# Designing a minibinder against an SMI1/KNR4 family protein

The target is an SMI1/KNR4 family protein from Actinomycetes.

Target sequence: MPVSFSSTGPALDAARLDELAGPGLPAEYWNFMLANNGGALRESAHLPDDSSGTSVRAFLTVDDPQGPAGYDLAHYLKSYAGRYPQGFLPIGVDGSGNLILLDTGYEQPGSVWFWDHEAEADEDEPPRTDNITKIAESFAQFIATLTTELTDAQEEYIRQAAAEATFTPGTYKQDEPFTFD

Starting binder sequence: MEPSPEKEQELRDMFEELLRDFRRNGFRPSREFRDQFLLMQLDFREYGYDVSGLNFSRVNRYRRR

Modelled complex:
Amino acid sequence: MPVSFSSTGPALDAARLDELAGPGLPAEYWNFMLANNGGALRESAHLPDDSSGTSVRAFLTVDDPQGPAGYDLAHYLKSYAGRYPQGFLPIGVDGSGNLILLDTGYEQPGSVWFWDHEAEADEDEPPRTDNITKIAESFAQFIATLTTELTDAQEEYIRQAAAEATFTPGTYKQDEPFTFD
Amino acid sequence: MEPSPEKEQELRDMFEELLRDFRRNGFRPSREFRDQFLLMQLDFREYGYDVSGLNFSRVNRYRRR
Repeated sequence: MPVSFSSTGPALDAARLDELAGPGLPAEYWNFMLANNGGALRESAHLPDDSSGTSVRAFLTVDDPQGPAGYDLAHYLKSYAGRYPQGFLPIGVDGSGNLILLDTGYEQPGSVWFWDHEAEADEDEPPRTDNITKIAESFAQFIATLTTELTDAQEEYIRQAAAEATFTPGTYKQDEPFTFD
Repeated sequence: MEPSPEKEQELRDMFEELLRDFRRNGFRPSREFRDQFLLMQLDFREYGYDVSGLNFSRVNRYRRR
């Protein structure tokens, strides 16, 4: 199932996008921005067989009316400046502070990469290159592959985890660690 | 407030939905998920449940398969 948007940006100011990102953006991404100008997804989307853990909550928006509180491209360019390698444009975010990057001159212009913020370099060091993973050969491929659907195997594992959870009357233990990995 | 089979099923249903969010967010907690999980714990504590056994060690096993 293709992704669906709960919101989209205002009509694209193409001159502003050129100013922010520079000329010569891959045509597939440019056309997406003309049609949609970023936008938040109704549900976070993922790649079906992706070991990188790629997810998308929103595509960044030129002149997002909510500015820093939204998914404003200019804000993300400023906030993440120097934190990822040169030759990328941030084009999306997940729900955990990771970025979706468009390759504009790093290795294969037009390809799409996942940037893992949990593995980023310290503030006073150059950006790392071992926390980025190419996840699509082109923006069109990326969009076509994104899904909110879970496989039958994934649904079964989730049902099994919920069925195995224990709920007993008792005293809450605030100190128990919350573990994600 | 008190436990019941209906409340247990409601809790399992909510937990399933939060696990789906976890998976869709790349096996990491989204901000929305962390907020929802906390609210779930608080709500069901008022029904007398110990929800400390709801953790993502089990889901993390499935991520690696």

All structures and binding outcomes described here are computed predictions, not measurements.

## The binder's loops and first helix

In the starting design, the binder's loop residue Phe56 rests against the target's Phe180. What happens to affinity with tyrosine in place of Phe56?

Predicted affinity falls. The variant has no reliable bound arrangement, so its contacts are unknown. One possibility is that the added hydroxyl is costly to bury against a nonpolar ring.

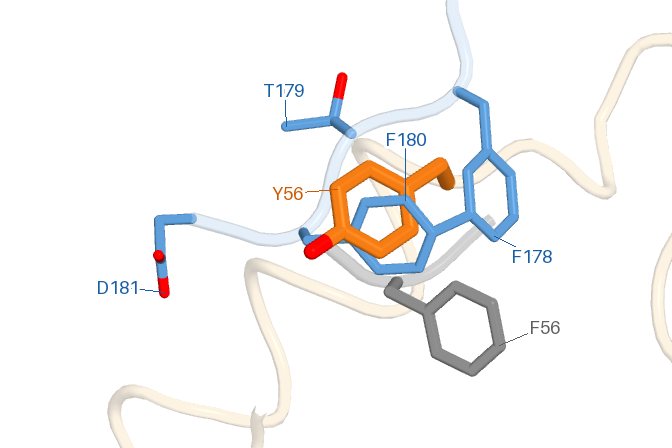
Tyrosine (orange) in place of binder Phe56 (gray), overlaid on the earlier pose, with target Phe178, Thr179, Phe180 and Asp181 in blue. Throughout, dashed lines are the polar contacts of just the one model drawn; the text follows the consensus of the predictions, so the two can differ.

Ser30, in another binder loop, lies against the target's Gly95. Would you keep or drop a design with threonine in place of Ser30?

Drop it; modelled binding suffers. Threonine's extra methyl group may crowd a close approach to the target's backbone, but the complex is too uncertain to confirm that.

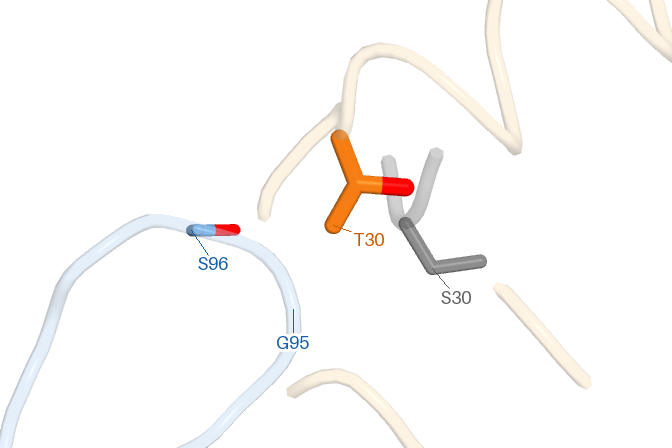
Threonine in place of binder Ser30, beside target Gly95 and Ser96.

On the binder's first helix, Arg12 hydrogen-bonds to the backbone of target Ala162, Ala163 and Ala165 and leans on Phe167. Is proline in place of Arg12 beneficial, detrimental or neutral?

It is strongly detrimental in the prediction, and no trustworthy pose emerges. Proline cannot donate arginine's hydrogen bonds and also tends to disrupt helices, so both effects probably contribute.

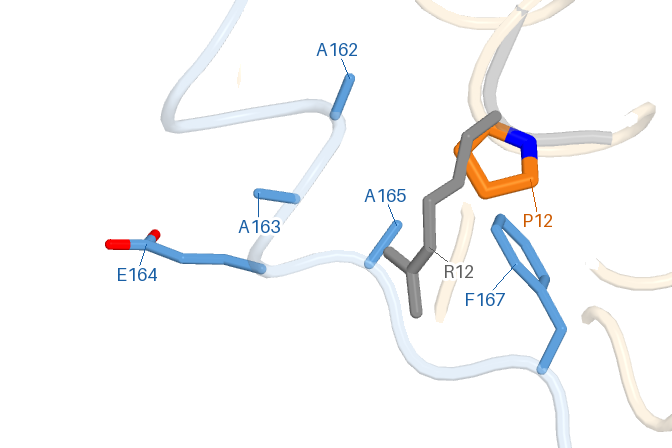
Proline in place of binder Arg12, with target Ala162 through Ala165 and Phe167.

The binder's loop residue Gly48 pairs with the target's Gly170 through backbone hydrogen bonding. Does histidine in place of Gly48 improve binding, or is it a liability?

It is a predicted liability, and the binder's placement becomes uncertain. Glycine allows backbone angles that other residues resist, and this loop may need them to meet the target.

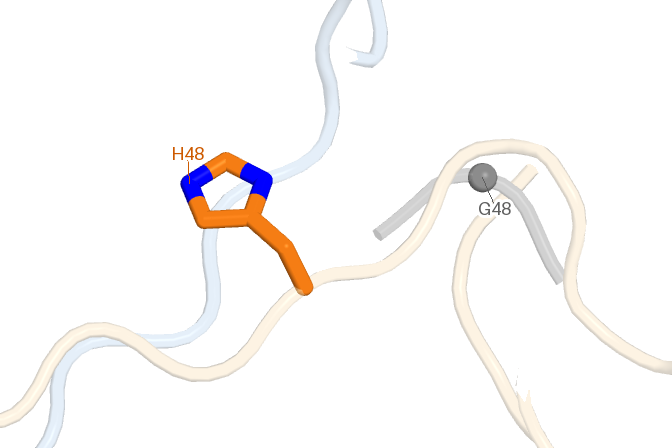
Histidine in place of binder Gly48, overlaid on the earlier pose, with no target residue close enough to draw.

Arg63, in the binder's tail, makes no steady contact with the target. Is binding lost with phenylalanine in place of Arg63?

Yes, computed binding declines steeply, and the complex cannot be modelled with confidence. The contacts do not explain this, a warning that an apparently idle residue is not always free to change.

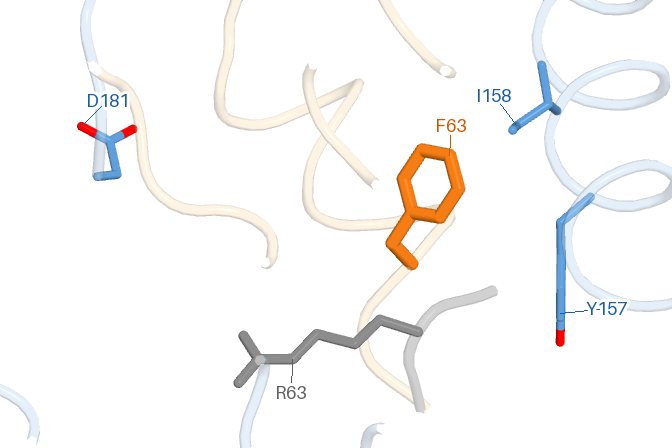
Phenylalanine in place of binder Arg63, with target Tyr157, Ile158 and Asp181.

Back on the binder's first helix, Leu19 sits against the target's Ile158. How does affinity respond to phenylalanine in place of Leu19?

Expected affinity falls sharply. There is no dependable structure to inspect, but both side chains are hydrophobic, which points to shape: the larger, rigid ring may not fit where leucine does.

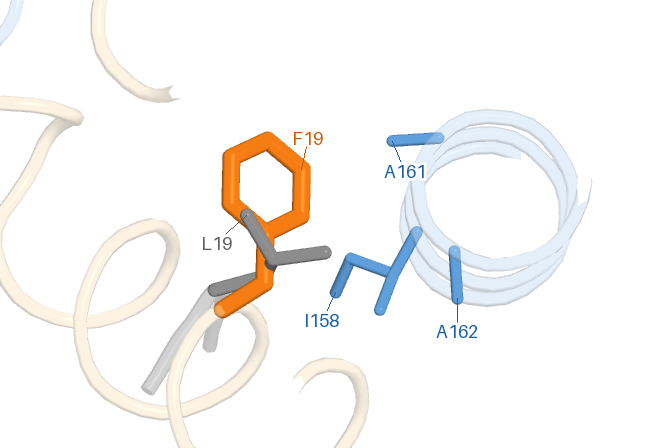
Phenylalanine in place of binder Leu19, near target Ile158, Ala161 and Ala162.

## The binder's strand

The backbone of Asp50, in the binder's strand, hydrogen-bonds to that of the target's Thr168. Is asparagine in place of Asp50 an edit to keep or to drop?

Drop it; predicted binding weakens, and the starting sequence remains the working design. The variant's pose is unresolved. Asparagine could make the same backbone bond, so the lost negative charge may matter, although no contact shows why.

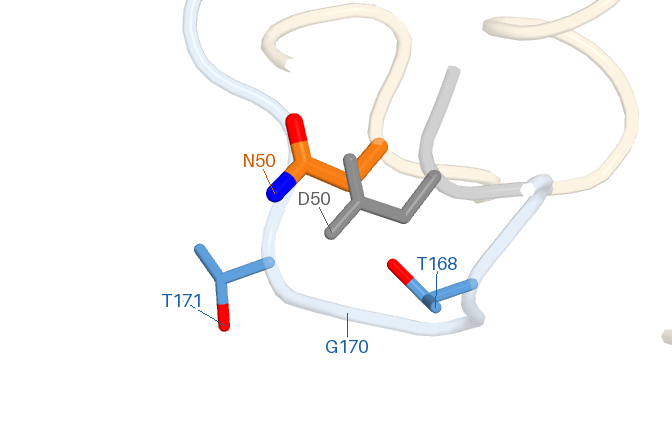
Asparagine in place of binder Asp50, with target Thr168, Gly170 and Thr171.

Next door, the binder's Tyr49 packs against the target's Phe167. Which word fits phenylalanine in place of Tyr49: beneficial, detrimental or neutral?

Beneficial, by prediction, and Phe49 joins the working design. The ring still meets target Phe167, which binder Phe44 now touches too, and binder Arg23 gains a hydrogen bond to the backbone of target Leu47. Removing the hydroxyl plausibly lets the ring settle more easily into nonpolar surroundings.

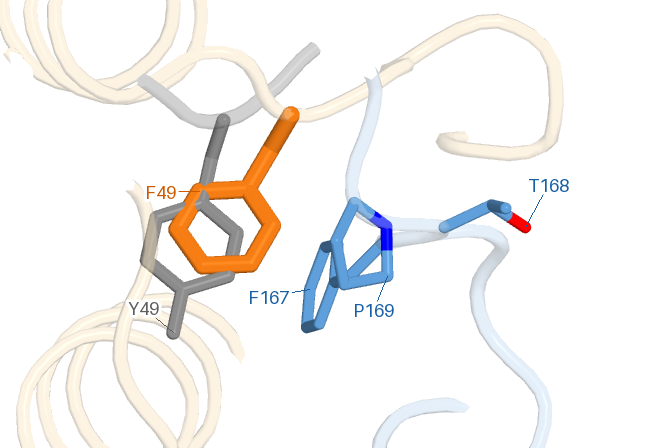
Phenylalanine in place of binder Tyr49, beside target Phe167, Thr168 and Pro169.

## The far end of the first helix

The binder's Arg23 now lies against target His46 and hydrogen-bonds to the backbone of Leu47. Does asparagine in place of Arg23 help binding or hinder it?

It hinders modelled binding. Asn23 touches only target Ile158. Elsewhere, binder Phe44 leaves target Phe167, and binder Arg58 loses its salt bridge to target Glu164. Asparagine is probably too short to reach the loop that arginine holds.

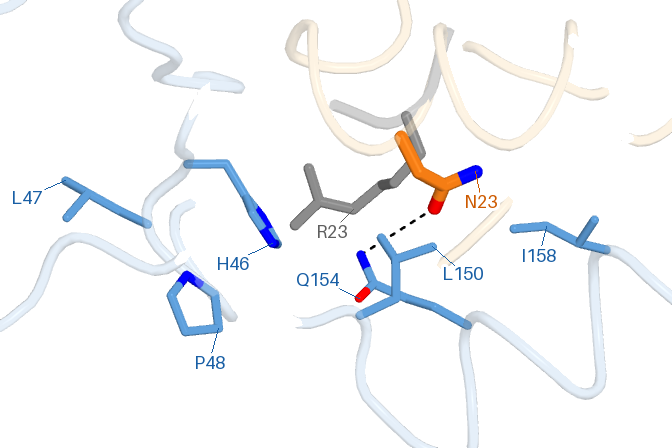
Asparagine in place of binder Arg23, with target His46, Leu47, Leu150, Gln154 and Ile158.

Start again from binder Arg23 and its contacts with target His46 and Leu47. Is binding lost with phenylalanine in place of Arg23?

No, predicted binding is roughly preserved, though without a gain the working design keeps arginine. The ring lies against target Leu150, Gln154, Tyr157 and Ile158. In this setting, its broad packing seems to repay the lost hydrogen bond, as the smaller asparagine cannot.

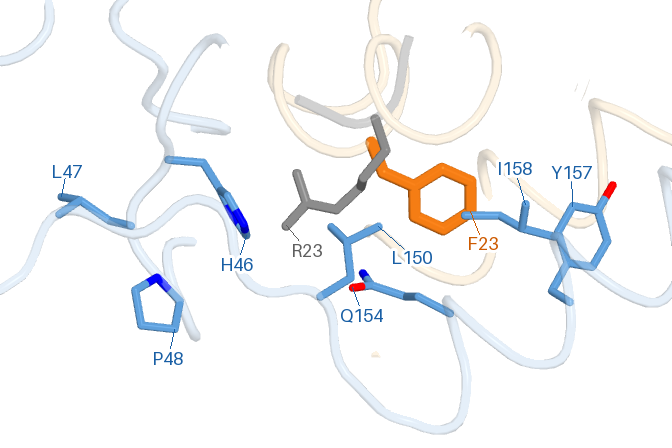
Phenylalanine in place of binder Arg23, with target His46, Leu47, Leu150, Gln154, Tyr157 and Ile158.

## The second helix and the neighboring strand

Phe44, on the binder's second helix, shares the target's Phe167 with binder Phe49. What happens to affinity with valine in place of Phe44?

Predicted affinity rises greatly, and Val44 is carried forward alongside Phe49. Valine only grazes target Tyr172, but other parts of the binder shift: Arg23 leaves target His46 and hydrogen-bonds to Tyr157, while binder Arg24 reaches target Leu150. Valine's own contact does not explain the gain. Perhaps the smaller side chain relieves crowding and lets the whole binder seat better.

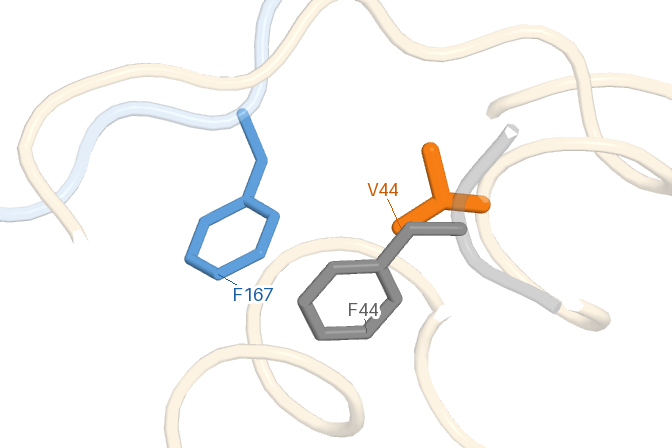
Valine in place of binder Phe44, shown with target Phe167.

In the binder's strand, Ser52 pairs backbone to backbone with target Thr166 and also hydrogen-bonds to it through its side chain. Would you keep or drop lysine in place of Ser52?

Drop it; computed binding suffers badly. The backbone pairing survives, but the side-chain bond disappears, and binder Arg23 lets go of target Leu47. Serine's short hydroxyl probably secures the strand at a distance that suits long, flexible lysine poorly.

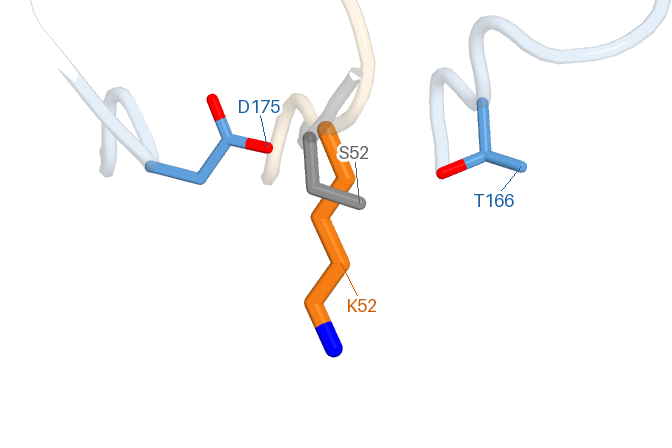
Lysine in place of binder Ser52, with target Thr166 and Asp175.

## Arginines on the first helix

With Val44 present, binder Arg23 hydrogen-bonds to target Tyr157 and the backbone of Leu47 and Asp49, forms a salt bridge with target Asp50, and touches Ile158. In this working design, is phenylalanine in place of Arg23 beneficial, detrimental or neutral?

It is predicted to be severely detrimental. The ring again finds target Leu150, Gln154, Tyr157 and Ile158, while binder Leu19 loses target Ala161 and Ala162. Arginine now holds a richer polar network, which the same packing apparently cannot replace. An edit that is neutral in one design can be costly in a close relative.

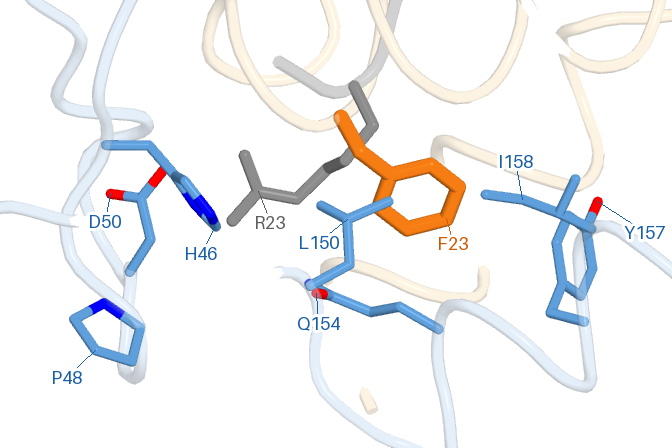
Phenylalanine in place of binder Arg23, with target His46, Asp50, Leu150, Gln154, Tyr157 and Ile158.

A helical turn away, binder Arg20 lies along target Leu150 and Ile158 and forms a salt bridge with Glu155. Is tyrosine in place of Arg20 an improvement or a liability?

It is a liability for modelled binding. Tyrosine keeps the packing, and it both touches and hydrogen-bonds to Glu155, but binder Arg23 loses its bond to target Tyr157. A neutral hydroxyl is likely only a partial substitute for a positive charge beside glutamate.

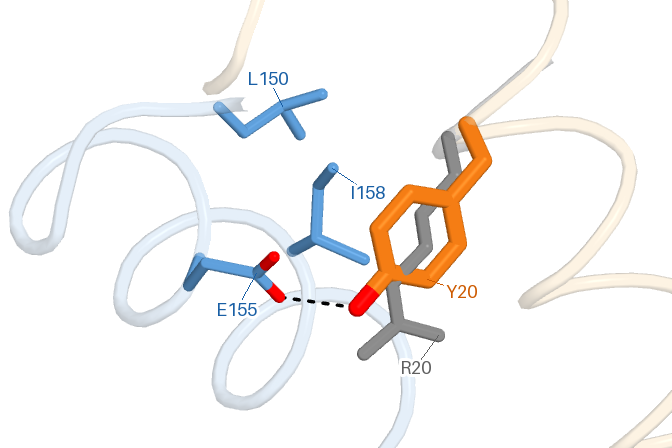
Tyrosine in place of binder Arg20, beside target Leu150, Glu155 and Ile158.

## Across both helices

Gln41, on the binder's second helix, rests on the target's Phe178. Is binding lost with alanine in place of Gln41?

Yes, expected binding drops a long way, leaving no reliable picture of the complex. Glutamine is polar, yet it offers a useful surface for an aromatic ring, and alanine's methyl group probably falls short of it.

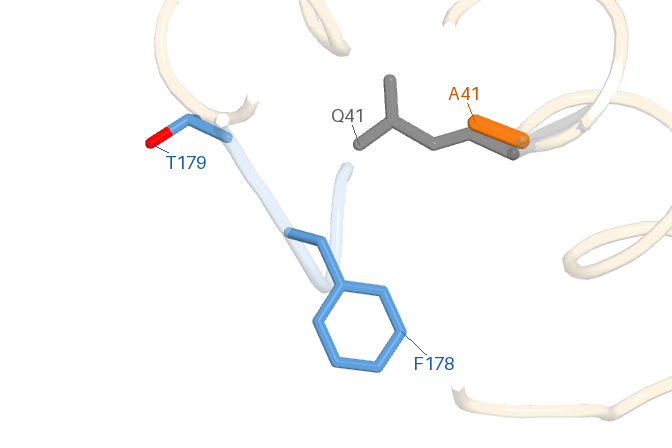
Alanine in place of binder Gln41, overlaid on the earlier pose, with target Phe178 and Thr179.

The adjacent binder residue, Leu42, has no lasting contact with the target. Where does affinity go with arginine in place of Leu42?

It falls steeply in the prediction. Arginine finds no steady partner on the target either, but contacts rearrange elsewhere: binder Arg23, Arg24 and Arg61 lose their hold on target Tyr157, Leu150 and Asp50, respectively, while other contacts form. The effect looks indirect, perhaps arising from a change in the binder's own packing or charge.

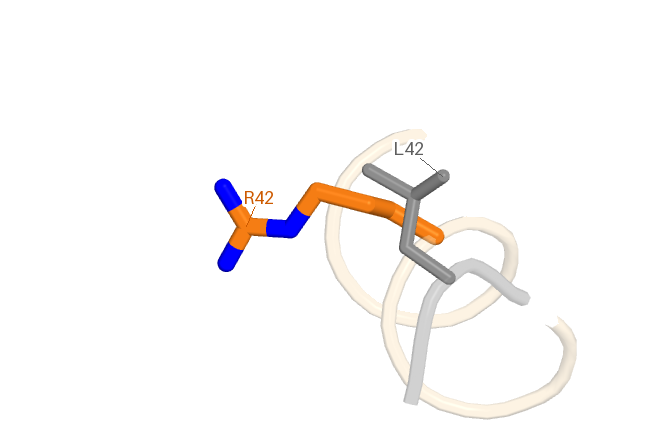
Arginine in place of binder Leu42, with no target residue near enough to show.

Met14, on the binder's first helix, also lacks a consistent target contact. Would you keep a design with glutamine in place of Met14?

No; predicted binding is much poorer. Gln14 makes no steady target contact, while binder Leu19 loses target Ala162, and binder Arg23 exchanges its bond to target Tyr157 for contacts with His46 and Leu150. Methionine may support the binder's fold in a way that a polar amide cannot, though these contacts do not establish that.

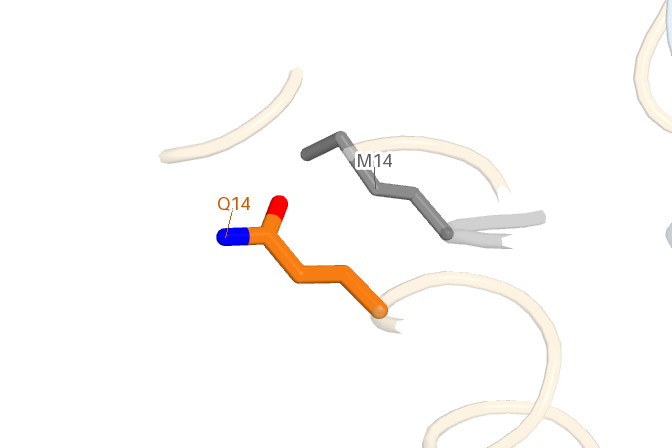
Glutamine in place of binder Met14, with no target residue within drawing range.

Return to binder Arg20, which lies along target Leu150 and Ile158 and pairs its charge with Glu155. Would you call leucine in place of Arg20 beneficial, detrimental or neutral?

Detrimental, with a large computed loss. Leucine retains only Ile158, and binder Arg23 loses its bonds to target Leu47 and Tyr157. The pattern suggests that reach and polarity both matter: tyrosine preserves the packing and a bond to Glu155, and it costs less than leucine.

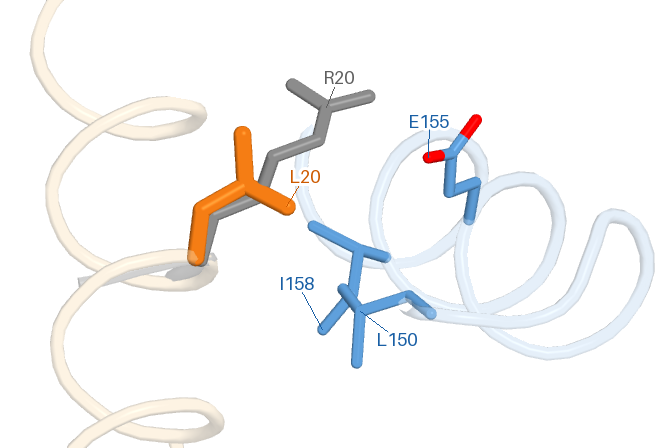
Leucine in place of binder Arg20, beside target Leu150, Glu155 and Ile158.

## The whole interface

The best design overall has valine in place of Phe44 and phenylalanine in place of Tyr49. Its interface is modelled with confidence, and it is predicted to bind far better than the starting design.

Final binder sequence: MEPSPEKEQELRDMFEELLRDFRRNGFRPSREFRDQFLLMQLDVREYGFDVSGLNFSRVNRYRRR

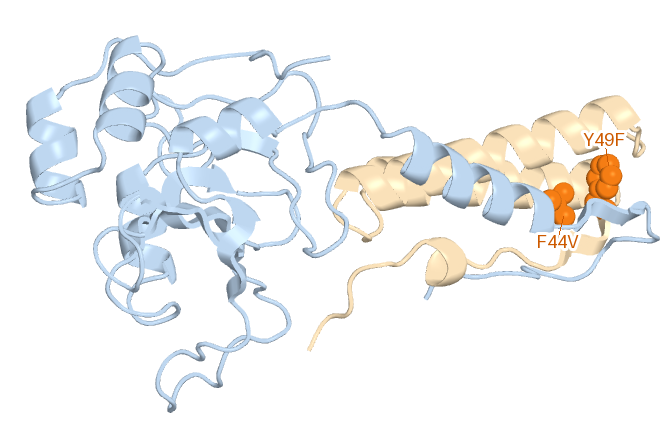
The final complex, with the target pale blue, the binder pale orange, and binder Val44 and Phe49 as orange spheres.

The predictions favor a binder that surrounds target Phe167 with nonpolar surface, drawing on binder Leu11, Phe49 and Val51, with compact valine preferred to phenylalanine at position 44. Alongside, binder Gly48, Asp50 and Ser52 pair with the backbone of target Gly170, Thr168 and Thr166. Glycine, an acid and a small hydroxyl, respectively, fare better there than the alternatives tried.

On the binder's first helix, they favor long, positively charged hydrogen-bond donors: Arg12 for the target backbone around Ala162, Arg20 for target Glu155, and Arg23 for target Asp50 and Tyr157. Leucine at position 19 suits the surface around target Ile158. Target Phe178 and Phe180 are covered by binder residues including Phe37, Gln41 and Phe56, where the predictions prefer glutamine's length at 41 and a ring without a hydroxyl at 56.

They disfavor proline at binder position 12, added bulk at 19, 30, 48 or 52, and trading arginine's polar network for hydrophobic packing alone. They also favor retaining binder Met14, Leu42 and Arg63, where the tested edits sharply weaken predicted binding even though none of these residues steadily touches the target.